How does an antibody hold a helical surface where greasy side chains sit among charged and polar ones? That is the problem posed by this HPt domain-containing protein from Bacteroidota, whose L39, Y43 and L44 share a site with E101, H105 and a loop bearing K49. Every structure and binding effect here is a model's prediction, not an experimental finding.

The target: MQQEFKHVDISFLKNMTSDDPLIMSEIIQLFKMEVPKYLHDIYLHLNSKNWNELSAAAHKAKSSFALMGINESVSNLKDLEIKSKNQIEIETFTSLVQNIERVYHEAMKELEPLI

The starting antibody Fv, numbered sequentially along each chain: VH: EVQLVQSGPELKKPGASVKVSCKASGYTFTGYIMNWVRQAPGQGLEWMGWIFMSFGLLTYADDFKGRFVFSLDTSVSTAYLQISSLKAEDTAVYYCERMTPDSNWGQGTLVTVSS VL: DIQVTQSPSSLSASVGDRVTITCITSTDIKKVLNWYQQKPGKVPKLLISGASNLNPGVPSRFSGSGSGTDFTLTISSLQPEDVATYYCLQLYRDPFTFGQGTKVEIK

Backbone model:
């Protein structure tokens, strides 16, 4: 453990994996592989203005971020899910999605040493 | 202002290779999907695949798996399409298209393959 | 793969006519369908996203409707500058699939 985790709840992740480094590495690698696909779907539906599908994509991505204890992103994805389903505050969606992507990249820098 | 500028026309013999470039300007390099689209002379539009520029995540339509390779160089905001073992039926205009709310198309690159 | 059948393949109409172009998909794609216009010798241009959302700068005589498997592009009053080939694209699932195109001409 080199550095304070700004985005990742490392205690949650250690508890979930029983502090097994091989299990932790596998779960982080799964997160790294899957989230880019979720972000692709989120951008696809944002750009094509498919609000119901955007809501569904945000919903799918929440569990991956929740598993890593990235609570800021879980909150933003929940906000995106609800607002896109109800088609409210649409002008905020681009910045919400860009923030989720930024936090993903920053969180991966925190997680890379544990792979 | 978003602008996609593709490399110039190519005249090639069967069996050669070609690399088409698509340079983007006036954009952030994160969060967009680049489609590649083919149009053979007198024919309709044919989707070849996409590349998700932030992650290099990509997919190809079945007919384009193998000899067609998408790549990117984020340092110069440029996407590439490489076609190896060129065949006469590869003669077409090749477009890059940035998937944003306003959708931006490159001007197209004519690749002519003749024996 | 999701098949997209676009009809008609071509049509000829008078200025002022109502023009209807349809795309039918082999499976439910919700509303995840775009319409493009390609004028002769030009690059394609996005008209409509999400089945019904008119792209900025596109004349209001263009409209889109549909959900599920049946989609329609309508030009309420055809103008000379609307001579083009029109394509739909499903982007719900990979591989994305263009319709075959509809060539619109003025008679």
């Amino acid at each position: 453990m080199q550095q304070e985790f700004k985005h990742v709840d490392i205690s949650f992740l250690k508890n979930m994996t029983s502090d097994d480094p091989l299990i932790m590495s596998e779960i982080i690698q799964l997160f790294k592989m899957e989230v880019p696909k979720y972000l692709h779907d989120i951008y696809l539906h944002l750009n094509s203005k498919n609000w119901n599908e955007l809501s569904a994509a945000a919903h799918k991505a929440k569990s991956s971020f929740a598993l890593m204890g990235i609570n800021e992103s879980v909150s933003n994805l929940k906000d995106l899910e609800i607002k896109s389903k109800n088609q409210i505050e649409i002008e905020t969606f681009t910045s919400l999605v860009q923030n989720i992507e930024r936090v993903y990249h920053e969180a991966m820098k925190e997680l890379e040493p544990l792979i | 202002e978003v602008q996609l500028v593709q490399s110039g026309p190519e005249l090639k013999k069967p069996g050669a290779s070609v690399k088409v470039s698509c340079k983007a300007s006036g954009y952030t390099f994160t969060g967009y999907i680049m489609n590649w689209v083919r149009q053979a002379p007198g024919q309709g539009l044919e989707w070849m695949g996409w590349i998700f520029m932030s992650f290099g995540l990509l997919t190809y339509a079945d007919d384009f798996k193998g000899r067609f390779v998408f790549s990117l160089d984020t340092s110069v905001s440029t996407a590439y399409l490489q076609i190896s073992s060129l065949k006469a039926e590869d003669t077409a205009v090749y477009y890059c298209e940035r998937m944003t709310p306003d959708s931006n198309w490159g001007q197209g690159t004519l690749v002519t393959v003749s024996s | 793969d999701i098949q997209v059948t676009q009809s008609p393949s071509s049509l000829s109409a008078s200025v002022g006519d109502r023009v209807t172009i349809t795309c039918i998909t082999s499976t439910d794609i919700k509303k995840v369908l775009n319409w493009y216009q390609q004028k002769p010798g030009k690059v394609p241009k996005l008209l409509i996203s999400g089945a019904s959302n008119l792209n900025p700068g596109v004349p209001s005589r263009f409209s889109g409707s549909g959900s599920g498997t049946d989609f329609t592009l309508t030009i309420s009053s055809l103008q000379p500058e609307d001579v083009a080939t029109y394509y739909c694209l499903q982007l719900y699932r990979d591989p994305f699939t263009f319709g075959q195109g509809t060539k619109v001409e003025i008679k």

This is our first template, the best design so far, on which each round builds.

We begin with heavy-chain T30H, where the CDR-H1 threonine grazes target E101. The variant's predicted affinity probably stays level with the template. Histidine also only grazes E101, apparently adding little.

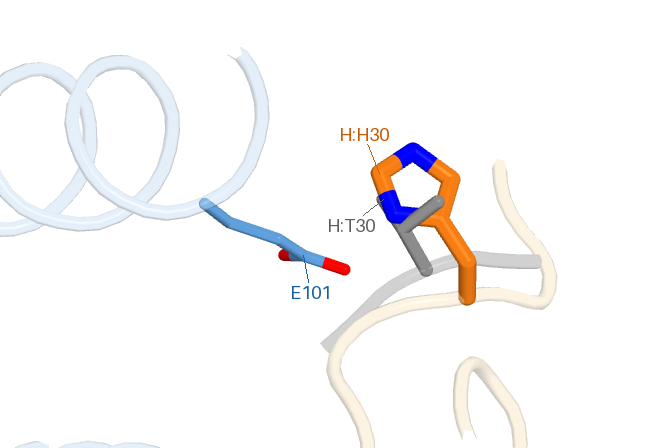
Heavy-chain T30H beside target E101, with the old side chain gray, the new one orange and the target blue. Only one of the repeated predictions is pictured each time, with dashes for its possible hydrogen bonds; some don't hold up in repeat predictions, and the text doesn't count them.

Next comes heavy-chain P101L + light-chain L91I. The proline rests on target N47, the leucine on target L44. Against the template, the pair keeps computed affinity near baseline. The new leucine reaches both N47 and K49, and isoleucine still covers L44, so similar nonpolar packing seems to survive.

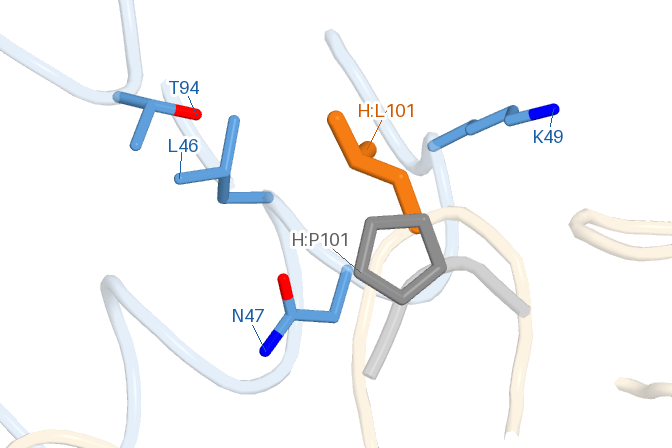
Heavy-chain P101L with target L46, N47 and K49.

Round three is heavy-chain P101T + light-chain V32Y, changing that proline and a valine lying against target H45, N50 and E53. The modelled grip loosens sharply. No reliable pose emerges; tyrosine may overfill the valine's space, but either mutation could be responsible.

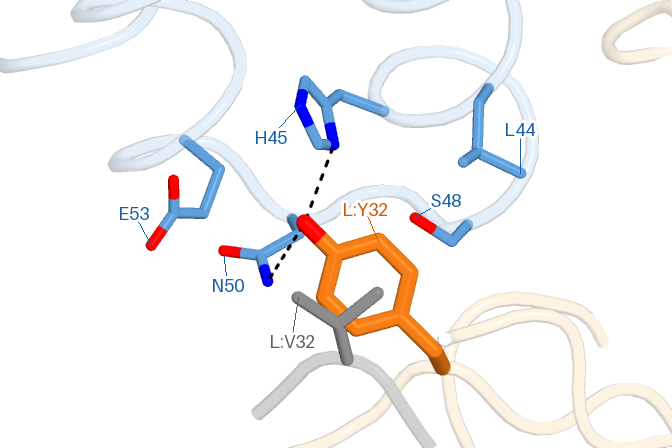
Light-chain V32Y with target H45, N50 and E53.

Now take light-chain S49K + L91E, whose original residues touch target S48 and L44 respectively. The computed outcome is strongly negative for binding, and the complex cannot be placed with confidence. Burying glutamate against L44 would be costly, though the long lysine may also interfere.

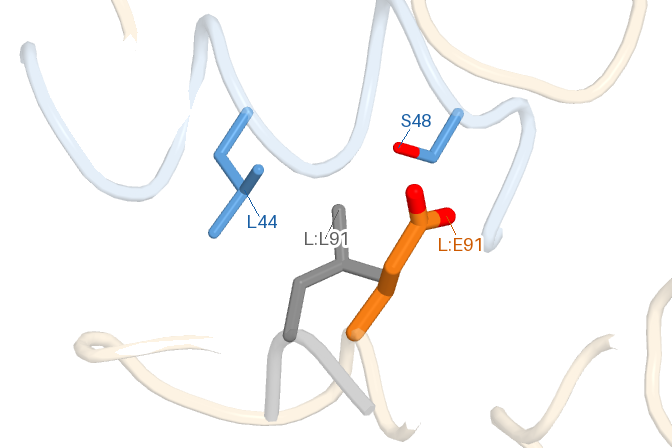
Light-chain L91E with target L44 and S48.

Round five combines heavy-chain T30H, near target E101, with light-chain G50W, whose glycine makes a backbone-to-backbone hydrogen bond with target S48. Recognition is predicted to deteriorate badly, leaving no dependable pose. Since T30H alone is tolerated, suspicion falls on tryptophan crowding that close backbone approach.

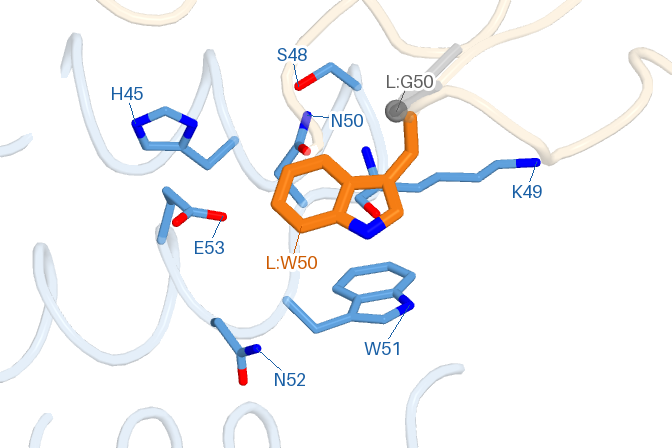
Light-chain G50W, laid onto the earlier design's pose, with target S48, K49 and N50.

Consider heavy-chain G31L + F55Y. The glycine skims target Y43 and E101; the phenylalanine nestles among target P36, L39, E101, Y104 and H105. The modelled interface is plausibly far less stable. No convincing pose is found, and this pair cannot separate the added leucine from the added hydroxyl.

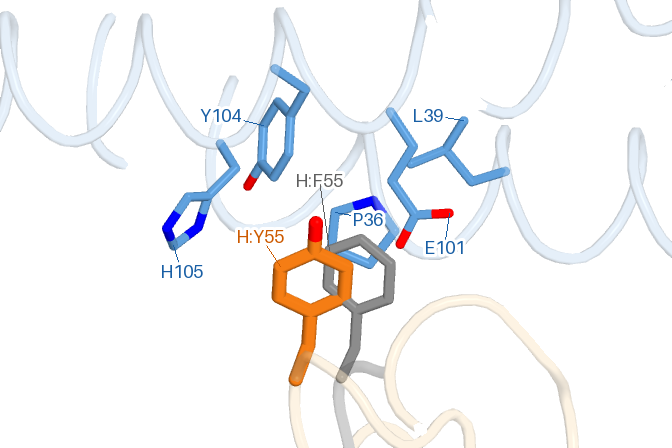
Heavy-chain F55Y with target P36, L39, E101, Y104 and H105.

Heavy-chain G31A changes only that glycine beside target Y43 and E101. Predicted affinity probably sinks far below the template. Alanine brushes just Y43, while heavy-chain I33 loses target L44 and light-chain V32 loses target E53. Even a methyl group seems to disturb the fit, which could also explain the leucine result.

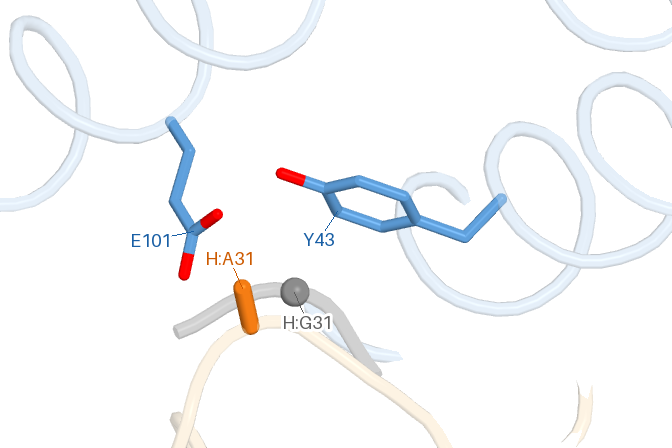
Heavy-chain G31A with target Y43 and E101.

Round eight is heavy-chain T100I, at a CDR-H3 threonine in faint contact with target N47. It lowers computed affinity steeply, with no trustworthy pose. So slight a contact does not explain this; perhaps threonine supports the loop's shape.

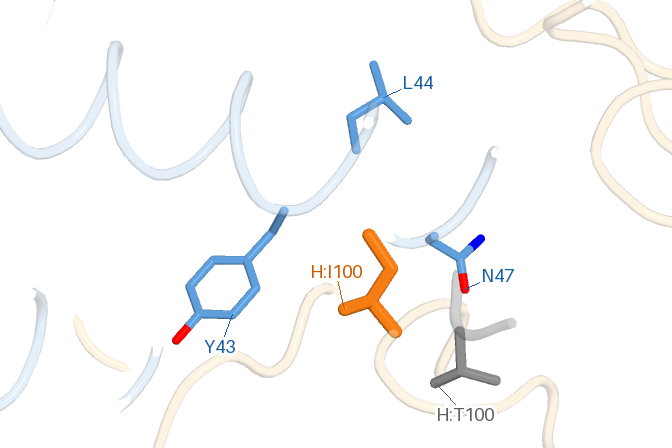
Heavy-chain T100I with target Y43, L44 and N47.

With heavy-chain S54K, we replace a serine hydrogen-bonded to target E101. The predicted grip neither tightens nor loosens appreciably. Lysine only skirts E101 and H105, forming no salt bridge, and the serine's bond looks dispensable.

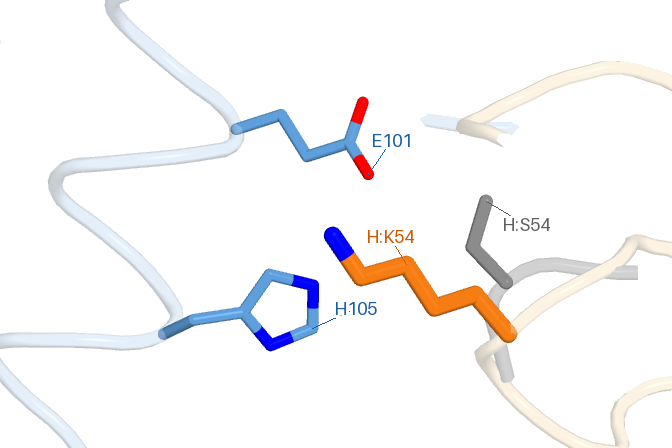
Heavy-chain S54K with target E101 and H105.

Heavy-chain F52R replaces a ring pressed against target L39, H40 and Y43. The computed result is heavily negative for binding, and no pose is credible. This largely nonpolar patch probably suits a ring much better than a charge that needs water.

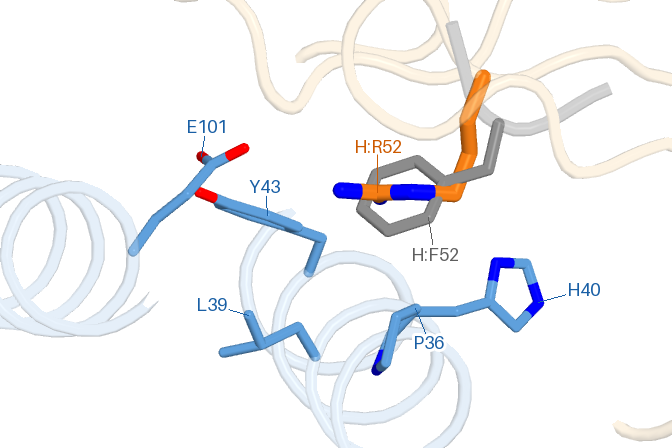
Heavy-chain F52R with target L39, H40 and Y43.

Round eleven pairs heavy-chain T30H, at the edge of target E101, with light-chain N53I, whose asparagine lies on target K49. Recognition is predicted to improve, and this becomes the template. Histidine now meets target Q98, isoleucine and light-chain S49 both lie against K49, and heavy-chain S54 loses its bond to E101. Isoleucine may suit the lysine's hydrocarbon stem. T30H alone changes little, so the gain likely needs N53I, alone or in partnership.

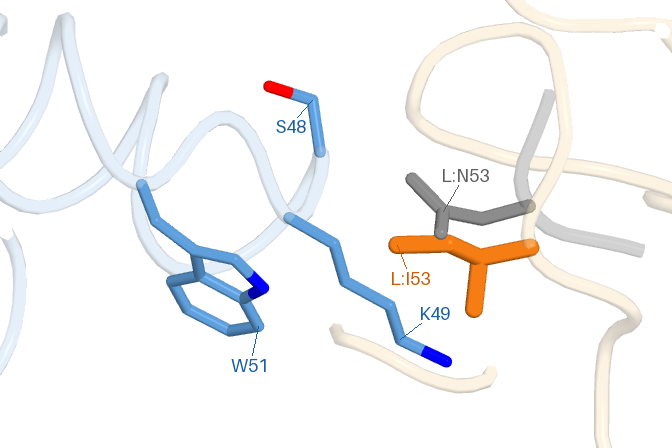
Light-chain N53I with target S48, K49 and W51.

We then try heavy-chain P101T + light-chain N34H, at residues that rest on target N47 and graze target S48 respectively. The modelled interface is plausibly much less stable. Threonine shifts to K49 and histidine presses on S48, but light-chain K30 and V32 lose target E53, and light-chain S49 loses K49. The light chain seems displaced, by either mutation or both.

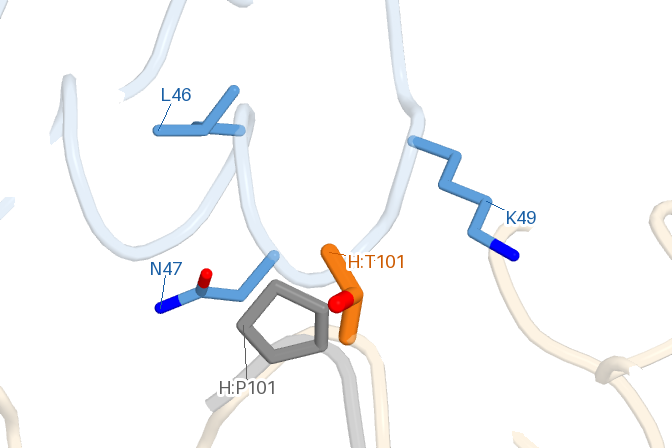
Heavy-chain P101T with target L46, N47 and K49.

Next is heavy-chain F29H + F55Y. F29 hardly reaches target E101, while F55 sits among target P36, L39, E101, Y104 and H105. Predicted affinity probably rises above the template, and both mutations are carried forward. H29 makes no lasting target contact. Y55 gives up Y104 but hydrogen-bonds to E101 and H105, although heavy-chain I33 loses target Y43 and light-chain L91 loses target L44. A hydroxyl suits this polar rim, but F29H may share the credit.

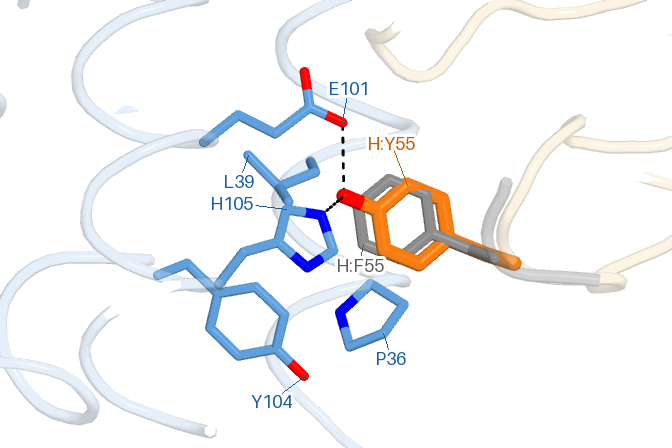
Heavy-chain F55Y with target P36, L39, E101, Y104 and H105.

Round fourteen brings heavy-chain L57Y + P101V, where leucine covers target P36 and K37, and proline has been resting on target N47. The pair lowers computed affinity greatly. Tyrosine keeps K37 but trades P36 for H40, and valine merely brushes target L46 and N47. Either loss of packing could matter.

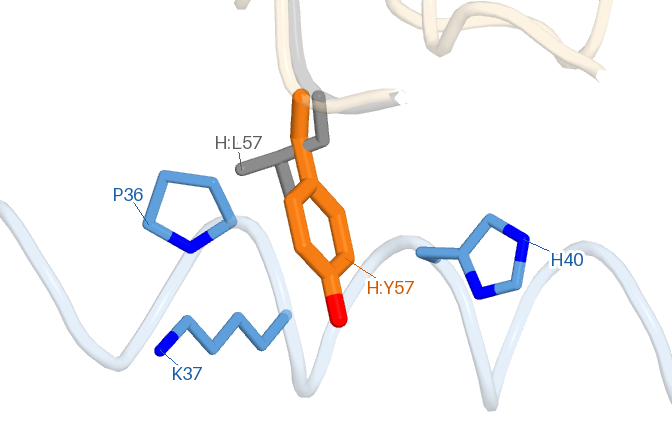
Heavy-chain L57Y with target P36, K37 and H40.

Now heavy-chain F52H + Y55F alters the ring on target L39, H40 and Y43, and the tyrosine bonded to target E101 and H105. The predicted grip loosens drastically, without a reliable pose. Earlier templates dock with F55, so the smaller, more polar H52 is the likelier cause, though the lost hydroxyl may contribute.

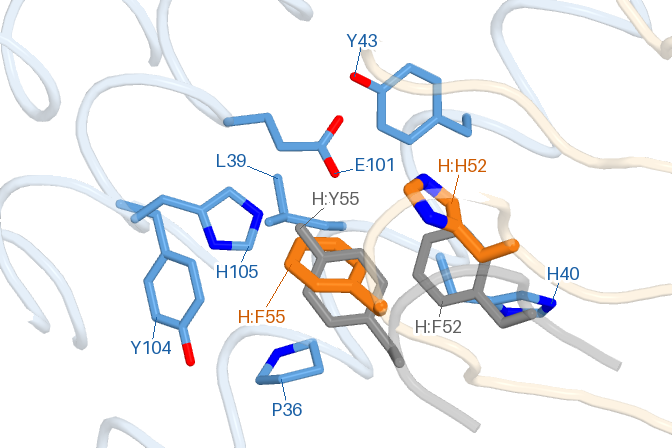
Heavy-chain F52H + Y55F with target L39, H40, Y43, E101 and H105.

Heavy-chain Y55T removes the ring spanning target P36, L39, E101 and H105. The computed outcome is deeply negative for binding. Threonine reaches only P36, and heavy-chain H30 lets go of target Q98. Heavy-chain S54 picks up bonds to E101 and H105, and heavy-chain I33 regains target Y43, but these apparently cannot replace aromatic packing.

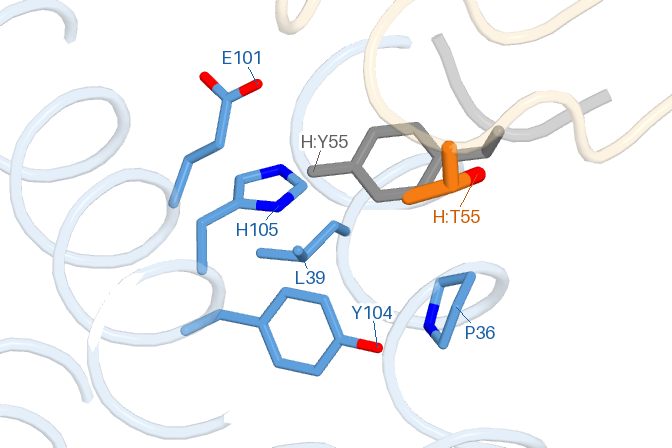
Heavy-chain Y55T with target P36, L39, E101 and H105.

Heavy-chain S54V changes a serine that now has no persistent target contact. Recognition is predicted to improve, giving us a new template. Valine stays clear of the target too, but heavy-chain H30 now packs against target E101 and moves its hydrogen bond there from Q98. The effect is presumably indirect, perhaps through loop positioning.

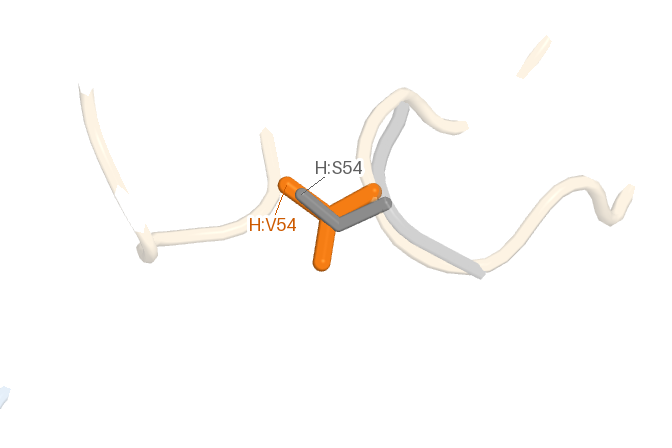
Heavy-chain S54V, with no target residue close enough to draw.

Round eighteen is heavy-chain Y55F + L57E. The tyrosine bonds to target E101 and H105, and the leucine covers target P36 and K37. The modelled interface is plausibly less stable. Phenylalanine regains target Y104 but cannot make those bonds, while glutamate touches K37 without a salt bridge and abandons P36. Both losses may count.

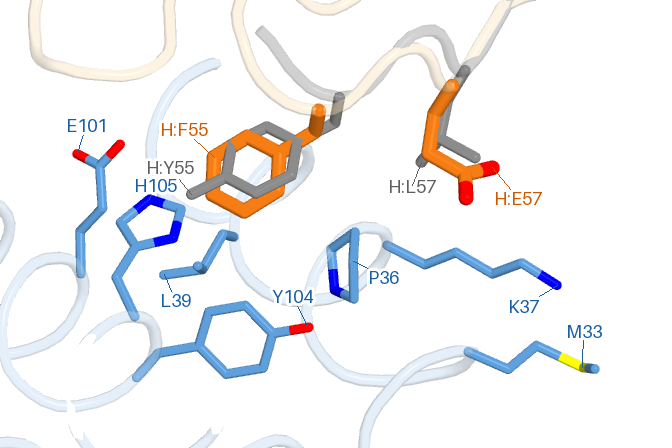
Heavy-chain Y55F + L57E with target P36, K37, E101 and H105.

The best design therefore carries heavy-chain F29H + T30H + S54V + F55Y and light-chain N53I. Its interface is confidently modelled, and it is predicted to bind far better than the start.

Its sequence: VH: EVQLVQSGPELKKPGASVKVSCKASGYTHHGYIMNWVRQAPGQGLEWMGWIFMVYGLLTYADDFKGRFVFSLDTSVSTAYLQISSLKAEDTAVYYCERMTPDSNWGQGTLVTVSS VL: DIQVTQSPSSLSASVGDRVTITCITSTDIKKVLNWYQQKPGKVPKLLISGASILNPGVPSRFSGSGSGTDFTLTISSLQPEDVATYYCLQLYRDPFTFGQGTKVEIK

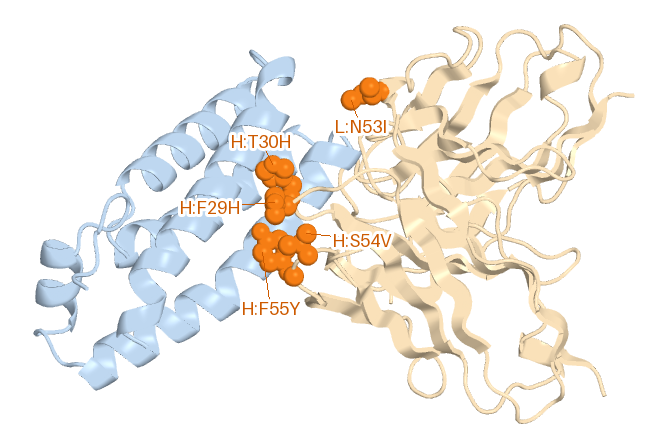
The final complex, target pale blue and binder pale orange, with changed side chains as orange spheres.

So what does this target want? The predictions favor heavy-chain aromatics: phenylalanine at 52 against target L39, H40 and Y43, and a ring at 55, preferably tyrosine bonding to target E101 and H105. Around them, the best design uses heavy-chain H30 on target Q98 and E101, W50 on target H40, and L57 on target P36 and K37, with valine at 54 seemingly helping indirectly.

Target L44 is covered by nonpolar heavy-chain I33 and M99 and light-chain F96, and target K49 appears to suit light-chain I53. The predictions also favor keeping glycine at heavy-chain 31 and light-chain 50, whose backbones bond to target E101 and S48, and threonine at heavy-chain 100. They argue against bulk at those glycines, a small residue at heavy-chain 55, and charge on the nonpolar patches.